Client: Here is the target, a DUF1566 domain-containing protein from Burkholderiales: MQQVQIPPLAEGEVYVCSVGDRRGELTHLILLPGDNERASQPDQQKWAEEIKGGDLPTLAEHALMREHCPEEFKDAVYWSKRNDGDGFAWSTDFGSGIQYCDDEDDNFRARRVRRFKG

And here is the starting binder, a nanobody: QVQLVESGGGLVQAGGSLRLSCVVSGSIDNVYSMGWYRQAPGKQRELVAAISDDGSTKYVDSVKGRFTISKDNAKKTVYLQMNSLKPEDTADYFCNLKFKGDPLDMVWGQGTQVTVSS

Computed backbone of the complex, before any changes:
């Protein structure tokens, strides 16, 4: 059984989990510090990218974080990375776990992640 | 505490019309957007139409020209007029309010079923 090596974490970073793909390659999901004030999805994406390697979580990553580190989120709606390019984007309500498509200009919170291979 | 009650759903033949109503119990002073969402079996919830506090509207492309959202602030009611209904409009329809500030981002109704037969 291969033991997963947790990467070195900066102050305030939280290791969430490691996910293996169908080829057996691992990606480590790391939650970055900060819980941004409510803004549009495009503005939250821009905010997330201000840190090198930073990004909004996918809908699947929101589900993983809701399972593994729910204490890192408020009972609120958080923007995901998914933007369909038609004026709509996807979010997760961390209180209920419901994920839904909404107007990209709605004002929701965001947290950001980085992903690390290996 | 804000509560939403939808009504007006039912069974209708293709080409027919329905009018959904959503009555709000509680204050609407901090609401910036009122909307209708739908969820078909096995699919995620998606925005159908929204109306902002300034009266501006947004519609998903598949309903433009057929559906009209409106509101009556005195009655604390939001409406969805659905014309030229198609079988693909079959879904549970949910009313939603979005709030300007803490602690609530939004509130959902319980839903009303719309079934469009061919």
């Amino acid at each position: 059984m291969q033991q997963v090596q947790i990467p070195p974490l900066a102050e305030g970073e939280v290791y969430v989990c490691s996910v293996g793909d169908r080829r057996g390659e691992l990606t480590h999901l790391i939650l970055l510090p900060g819980d941004n004030e409510r803004a549009s999805q495009p503005d939250q994406q821009k905010w997330a990218e201000e840190i090198k390697g930073g990004d909004l979580p996918t809908l699947a990553e929101h589900a993983l974080m809701r399972e593994h580190c729910p204490e890192e989120f408020k009972d609120a709606v958080y923007w995901s990375k998914r933007n369909d390019g038609d004026g709509f984007a996807w979010s997760t309500d961390f209180g209920s776990g419901i994920q839904y498509c909404d107007d990209e200009d709605d004002n929701f919170r965001a947290r950001r992640v980085r992903r690390f291979k290996g | 505490q804000v509560q939403l009650v939808e009504s007006g759903g039912g069974l209708v033949q293709a080409g027919g019309s329905l009018r959904l109503s959503c009555v709000v119990s509680g204050s609407i002073d901090n609401v910036y957007s009122m909307g209708w969402y739908r969820q078909a079996p096995g699919k995620q919830r998606e925005l159908v139409a929204a109306i902002s506090d300034d009266g501006s509207t947004k519609y998903v492309d598949s309903v433009k020209g057929r559906f009209t959202i409106s509101k009556d602030n005195a009655k604390k009611t939001v409406y969805l007029q659905m014309n030229s209904l198609k079988p693909e409009d079959t879904a549970d329809y949910f009313c939603n309010l979005k709030f300007k500030g803490d602690p609530l981002d939004m509130v959902w109704g319980q839903g009303t079923q719309v079934t469009v037969s061919s």

Where do they meet?

Consultant: Numbering each chain sequentially, the site includes the target's acidic stretch from Asp102 to Asp106, its aromatic Phe88, Tyr100 and Phe108, and its Arg38. The nanobody contacts it through CDR2, CDR3 and framework residues. Every structure and effect I describe comes from computation, not measurement.

Client: What happens to binding if we change lysine 58 to tyrosine?

Consultant: It is predicted to get much weaker. Lys58, in CDR2, forms a salt bridge with target Asp103, packs against it and Phe88, and hydrogen-bonds to the Gly87 backbone. Tyrosine cannot supply the charge, which may be why no reliable pose emerges.

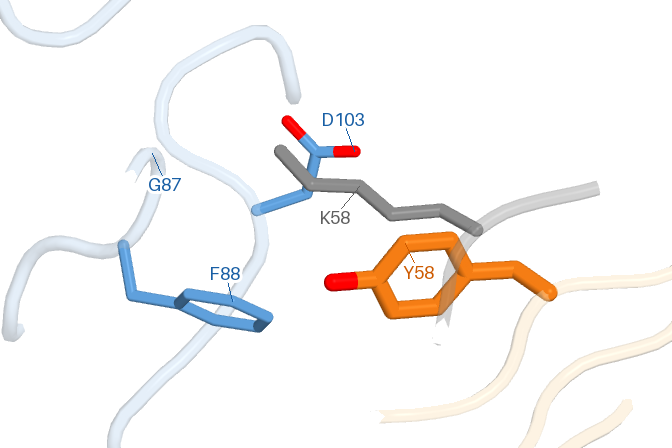
Lysine 58 to tyrosine beside target Gly87, Phe88 and Asp103, with the old side chain gray, the new one orange and target residues blue. Each close-up shows one of several predicted models, with close polar atoms joined by dashes; the text follows the consensus of the predictions, so the two can differ.

Client: Is lysine 98 to leucine likely to make the binder stickier?

Consultant: No, likely far less sticky. Lys98, in CDR3, pairs with target Asp102 and Asp106 and lies against Phe108. Leucine keeps hydrocarbon bulk but lacks the reach and charged tip, and its placement on the target is uncertain.

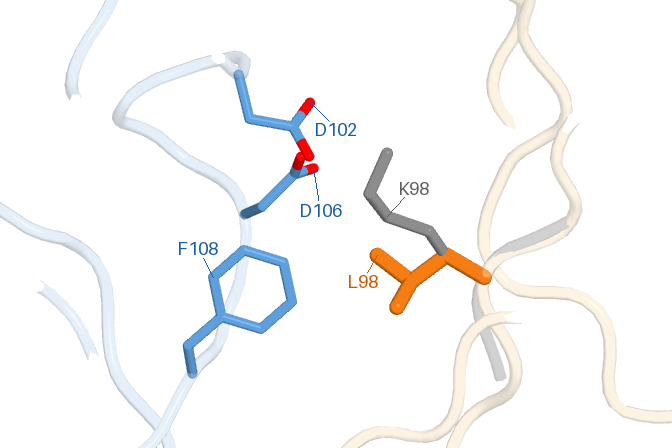
Lysine 98 to leucine, overlaid on the earlier pose, with target Asp102, Asp106 and Phe108.

Client: I'm worried lysine 58 to valine might wreck binding. Should I be?

Consultant: Yes, binding is predicted to worsen, though less than with tyrosine. The pose is again doubtful, and short, neutral valine presumably cannot replace the bridge to target Asp103.

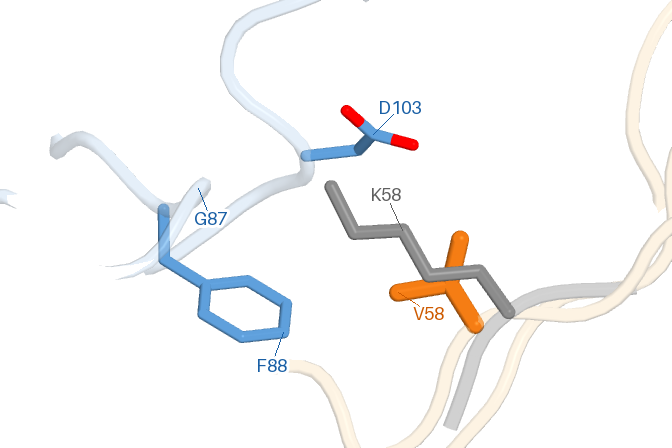
Lysine 58 to valine near target Gly87, Phe88 and Asp103.

Client: Is binding diminished with tyrosine 32 to histidine, lysine 58 to arginine, lysine 98 to arginine and aspartate 102 to glutamate?

Consultant: Yes, the prediction is sharply diminished, with no dependable pose. The swaps preserve the charges of both lysines and of binder Asp102, which pairs with target Arg38. Charge alone seems insufficient, but I cannot single out a mutation.

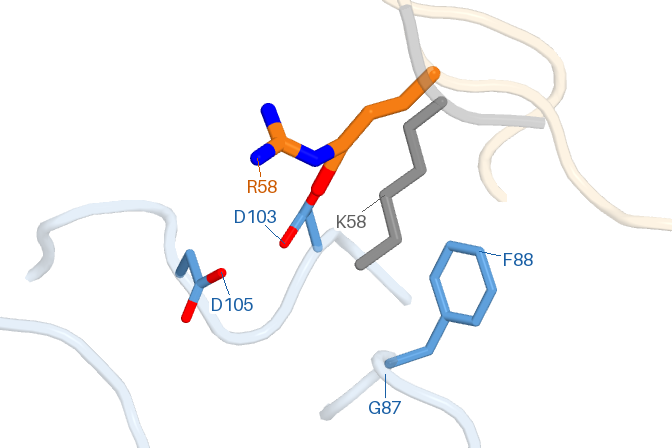
Lysine 58 to arginine with target Gly87, Phe88, Asp103 and Asp105.

Client: What if we go with tyrosine 32 to lysine, phenylalanine 99 to arginine, glycine 101 to serine and aspartate 105 to glutamate?

Consultant: Predicted binding is roughly unchanged. Binder Glu105 loses the aspartate's contacts with target Arg38, Ala76 and Val77, while Lys32 and Arg99 make no lasting contact. However, Ser101's backbone hydrogen-bonds to target Arg38, and binder Tyr37 and Leu104 gain packing. Gains may offset losses. The starting design remains our template, the best so far.

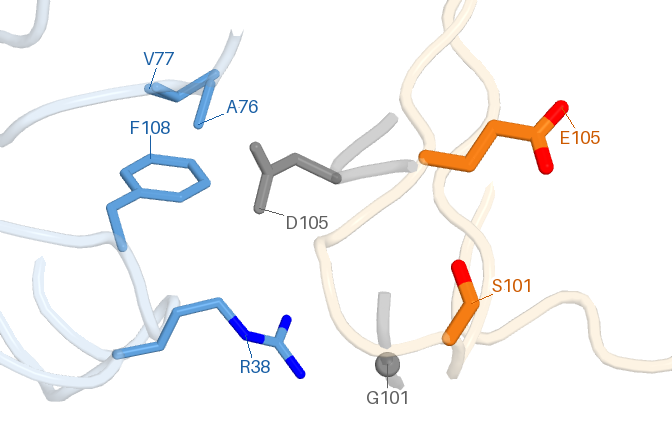
Aspartate 105 to glutamate and glycine 101 to serine, with target Arg38, Ala76, Val77 and Phe108.

Client: Would tyrosine 32 to glycine make it stickier?

Consultant: No, likely less sticky, with an uncertain pose. Tyr32, in CDR1, only grazes target Asp106 and Asn107, so contacts explain little. Glycine might loosen the loop.

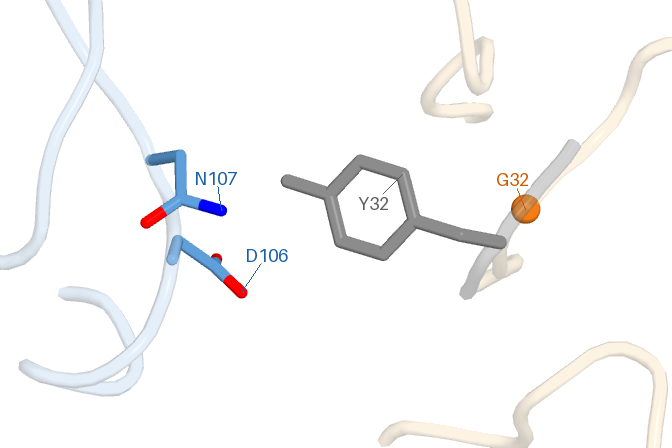
Tyrosine 32 to glycine near target Asp106 and Asn107.

Client: Should I worry about tyrosine 32 to lysine, aspartate 54 to serine, glycine 101 to serine and aspartate 105 to glutamate?

Consultant: Yes, predicted binding falls steeply, and no trustworthy pose appears. Compared with the roughly neutral variant, this one lacks Arg99 and adds Ser54. Either difference could matter, though neither position steadily touches the target in the template.

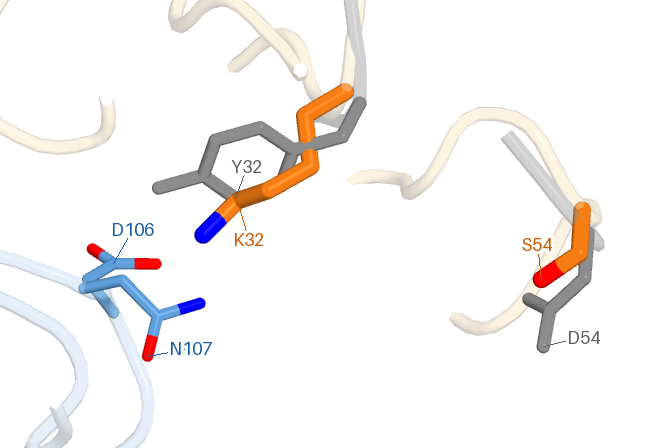
Tyrosine 32 to lysine and aspartate 54 to serine, overlaid on the earlier pose, with target Asp106 and Asn107.

Client: Is binding diminished in the lysine 98 to asparagine variant?

Consultant: Yes, greatly, in the prediction, and the pose is unreliable. Asparagine can hydrogen-bond, but it is probably a poor substitute for a long side chain that bridges target Asp102 and Asp106.

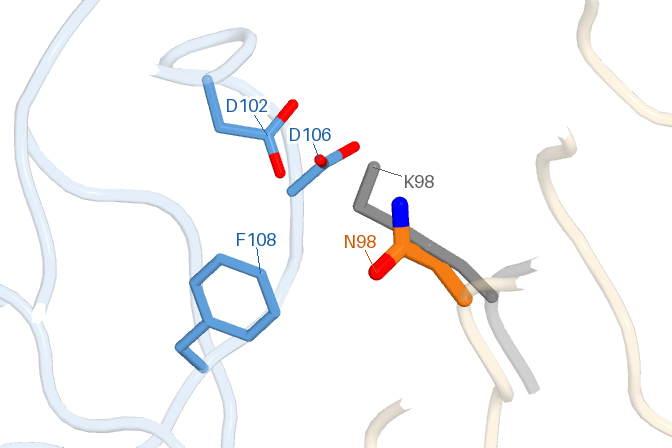
Lysine 98 to asparagine with target Asp102, Asp106 and Phe108.

Client: What happens with phenylalanine 99 to arginine alone?

Consultant: Predicted binding improves, and this becomes the template. Neither side chain steadily touches the target, so the effect looks indirect, perhaps through CDR3 shape or overall charge. Binder Gly101 gains a backbone hydrogen bond to target Arg38, Leu104 packs against target Phe108, and Tyr37 against target Tyr100. Meanwhile, binder Asp102 and Asp105 lose their bridges to Arg38, and Asp105 its bond to the Val77 backbone.

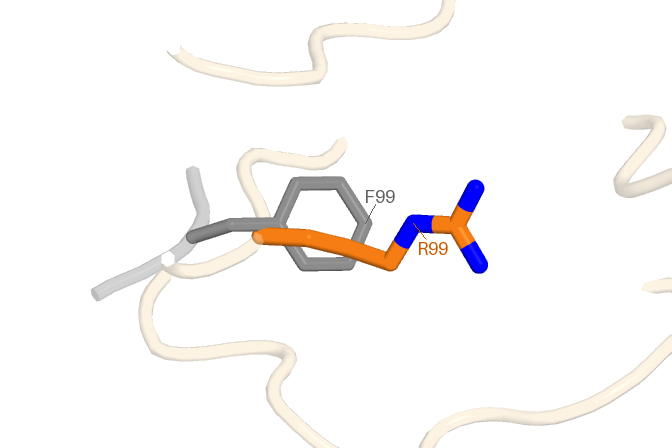
Phenylalanine 99 to arginine, with no target residue close enough to draw.

Client: On that template, is lysine 98 to arginine likely to be stickier?

Consultant: No, likely much less sticky, with no convincing pose. The charge survives, so shape is the suspect: arginine's broad, flat head may not fit where lysine's compact tip meets target Asp102 and Asp106.

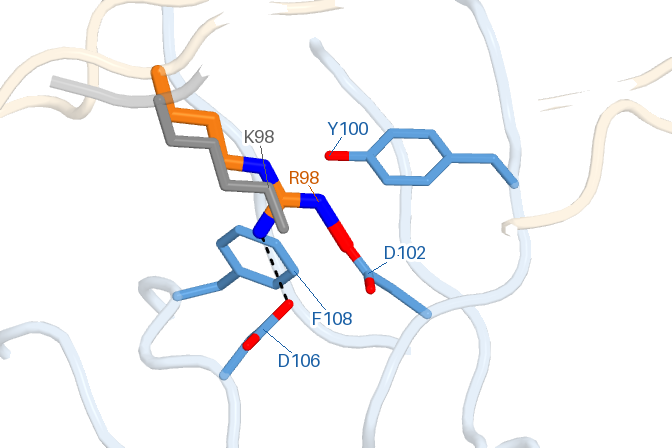
Lysine 98 to arginine with target Tyr100, Asp102, Asp106 and Phe108.

Client: Might lysine 98 to threonine wreck binding?

Consultant: Yes, it is predicted to worsen badly, and the binder finds no clear placement. Threonine is short, branched and neutral, so it probably gives up both the salt bridges and the packing against target Phe108.

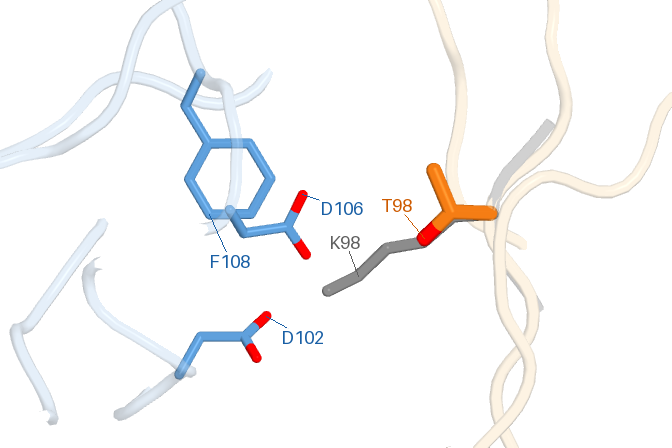
Lysine 98 to threonine, overlaid on the earlier pose, with target Asp102, Asp106 and Phe108.

Client: Does tyrosine 32 to arginine diminish binding?

Consultant: Yes, severely, according to the prediction. In this template Tyr32 hydrogen-bonds to target Asp106. Arginine might seem a natural partner for that acid, but without a credible pose the cause of the drop stays unclear.

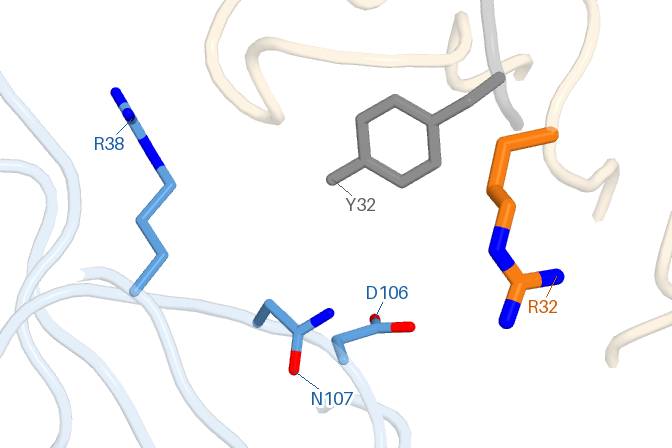
Tyrosine 32 to arginine near target Arg38, Asp106 and Asn107.

Client: What about tyrosine 32 to lysine, aspartate 54 to lysine, glycine 101 to serine and leucine 104 to proline?

Consultant: Predicted binding gets much weaker, and the pose shifts. Lys32 forms a salt bridge with target Asp106, Lys58 gains bridges to target Asp84 and Asp86, and Lys54 makes no steady contact. But binder positions 101 and 104 let go of target Arg38, Tyr37 loses target Asp102, and Gln44 loses target Trp90. The new charge pairs apparently cannot compensate.

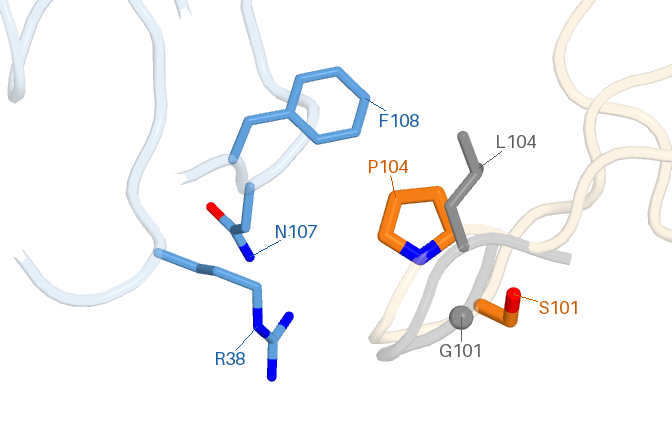
Leucine 104 to proline and glycine 101 to serine, with the old binder overlaid on the new pose, near target Arg38, Asn107 and Phe108.

Client: Is it stickier with lysine 58 to histidine, tyrosine 59 to valine, lysine 98 to asparagine and aspartate 102 to glutamine?

Consultant: No, likely far less sticky, and the pose is unresolved. Both lysines lose their full charge, as does binder Asp102, now partnered with target Arg109. Asn98 was damaging alone on the starting design, so it could suffice here.

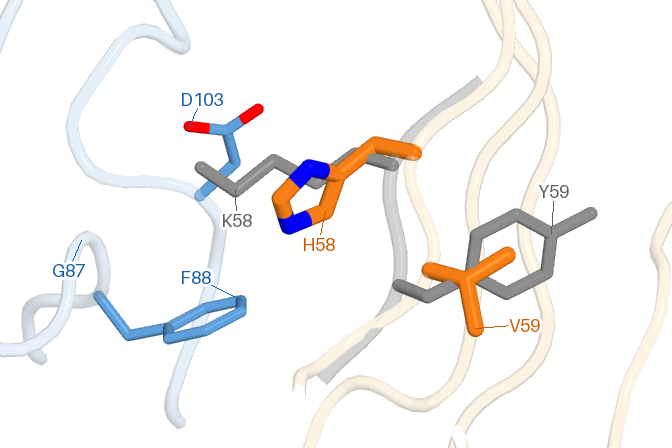
Lysine 58 to histidine and tyrosine 59 to valine, overlaid on the earlier pose, with target Gly87, Phe88 and Asp103.

Client: Should lysine 98 to leucine worry me with Arg99 in place?

Consultant: Yes, predicted binding again drops heavily, with no secure pose. The neighboring arginine apparently cannot take over Lys98's bridges to target Asp102 and Asp106.

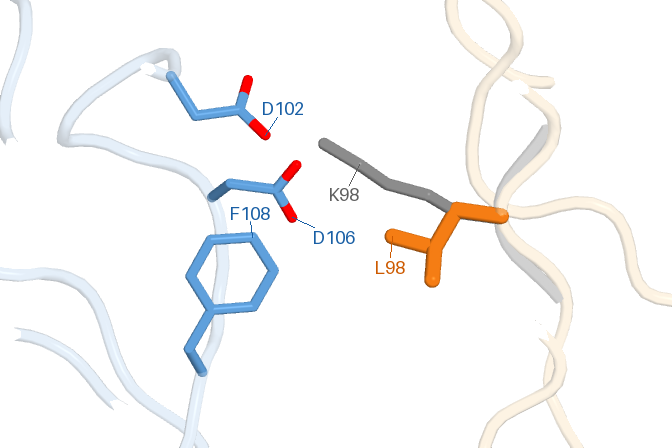
Lysine 98 to leucine in the Arg99 template, overlaid on the earlier pose, with target Asp102, Asp106 and Phe108.

Client: Is binding diminished with tyrosine 32 to isoleucine, tyrosine 59 to isoleucine, lysine 98 to serine and glycine 101 to asparagine?

Consultant: Yes, it is predicted to be far weaker, with the pose in doubt. Isoleucine cannot make Tyr32's hydrogen bond to target Asp106, and serine cannot make Lys98's salt bridges. Losing Lys98 is the likeliest cause, though it is not isolated here.

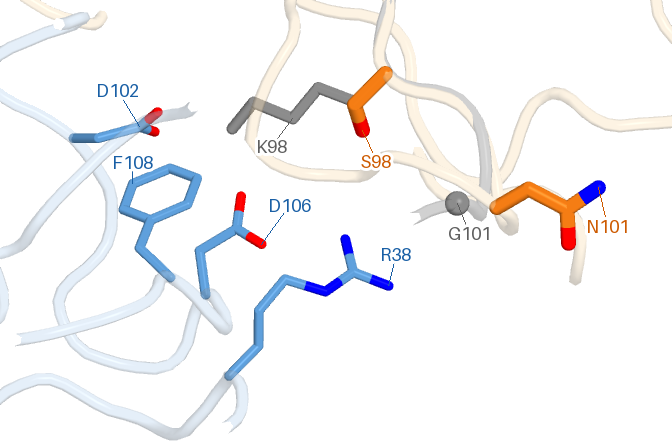
Lysine 98 to serine and glycine 101 to asparagine, overlaid on the earlier pose, with target Arg38, Asp102, Asp106 and Phe108.

Client: What happens if we change tyrosine 59 to tryptophan?

Consultant: Predicted binding gets weaker. Either ring at this CDR2 position only brushes target Phe88, and neighboring Lys58 loses its packing against that residue. The extra bulk may disturb the lysine while adding nothing itself.

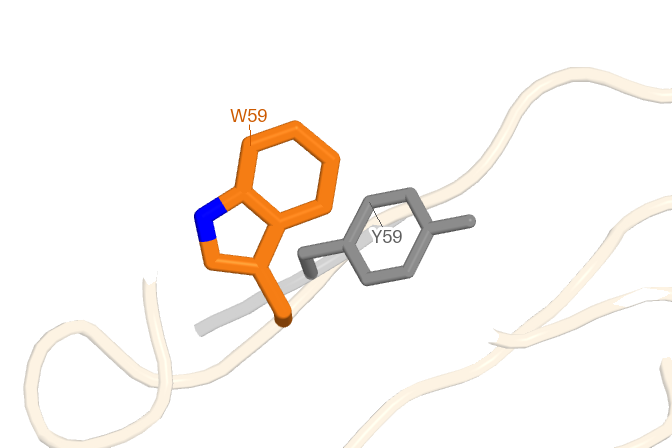
Tyrosine 59 to tryptophan, with no target residue close enough to draw.

Client: Is lysine 58 to arginine, by itself, likely to be stickier?

Consultant: Yes, likely stickier, so it joins Arg99 in the template. Arg58 keeps the bridge to target Asp103 and the packing against Phe88. It also restores the hydrogen bond to the Gly87 backbone, missing in the previous template. Its broad head may serve acid and backbone together. Elsewhere, binder Met106 gains contact with target Asp93, while Lys98 stops packing against target Asp106.

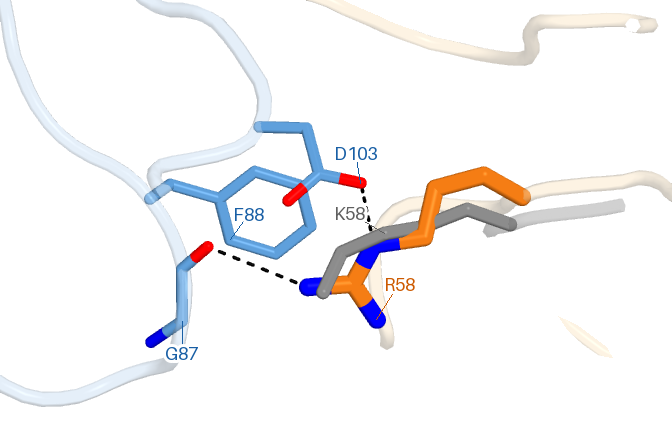
Lysine 58 to arginine in the Arg99 template, with target Gly87, Phe88 and Asp103.

Client: Could tyrosine 32 to glutamine, alanine 50 to asparagine, arginine 58 back to lysine and methionine 106 to arginine wreck binding?

Consultant: No, they should enhance it, and this becomes the template. The pose shifts. Gln32 hydrogen-bonds to the target Asn107 backbone, replacing tyrosine's bonds to Arg38 and Asp106. Asn50 bonds to target Asp103 and Asp106, where alanine had no steady contact. Lys58 retains arginine's contacts and adds a bridge to target Asp105.

Binder Arg106 gives up methionine's packing against target Val77 and Asp93, but stays on Tyr100, hydrogen-bonds to Ser91 and pairs with target Asp102. Binder Tyr37 and Gln44 lose packing. More donors facing the acidic stretch plausibly help, but no mutation can take the credit alone.

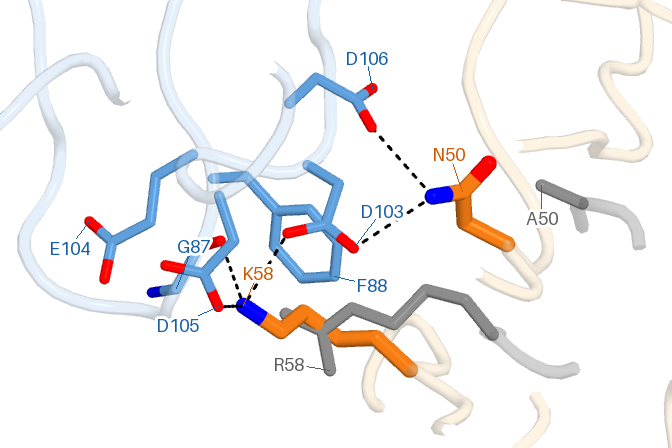
Arginine 58 to lysine and alanine 50 to asparagine, with target Gly87, Phe88, Asp103, Glu104, Asp105 and Asp106.

Client: Which design is best overall?

Consultant: That last variant, with Gln32, Asn50, Arg99 and Arg106 differing from the start. It has a confidently modelled interface and far better predicted binding than the starting design.

Its sequence is: QVQLVESGGGLVQAGGSLRLSCVVSGSIDNVQSMGWYRQAPGKQRELVANISDDGSTKYVDSVKGRFTISKDNAKKTVYLQMNSLKPEDTADYFCNLKRKGDPLDRVWGQGTQVTVSS

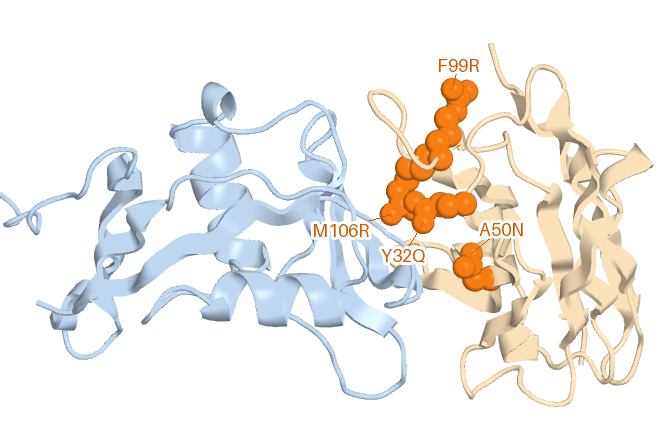
The final complex, with the target pale blue, the binder pale orange and side chains that differ from the start as orange spheres.

Client: So what does this target want from a binder?

Consultant: The predictions favor positive charges and hydrogen-bond donors fitted to its acidic stretch. Binder position 98 wants lysine, against target Asp106 and Phe108. Position 58 wants lysine or arginine, against target Asp103 and Phe88. Arg99 seems to help indirectly, and Gln32, Asn50 and Arg106 are favored as a group.

Around these, binder Tyr37 hydrogen-bonds to target Asp102, while Leu47 and Trp108 cover target Phe88 and Tyr100, respectively. Binder Asp102 and Asp105 pair with target Arg38, the former also with Arg109.

The predictions argue against replacing Lys98, even with arginine, and against neutral residues at 58, glycine or arginine at 32, and tryptophan at 59. Positive charge appears to pay only where the side chain also fits.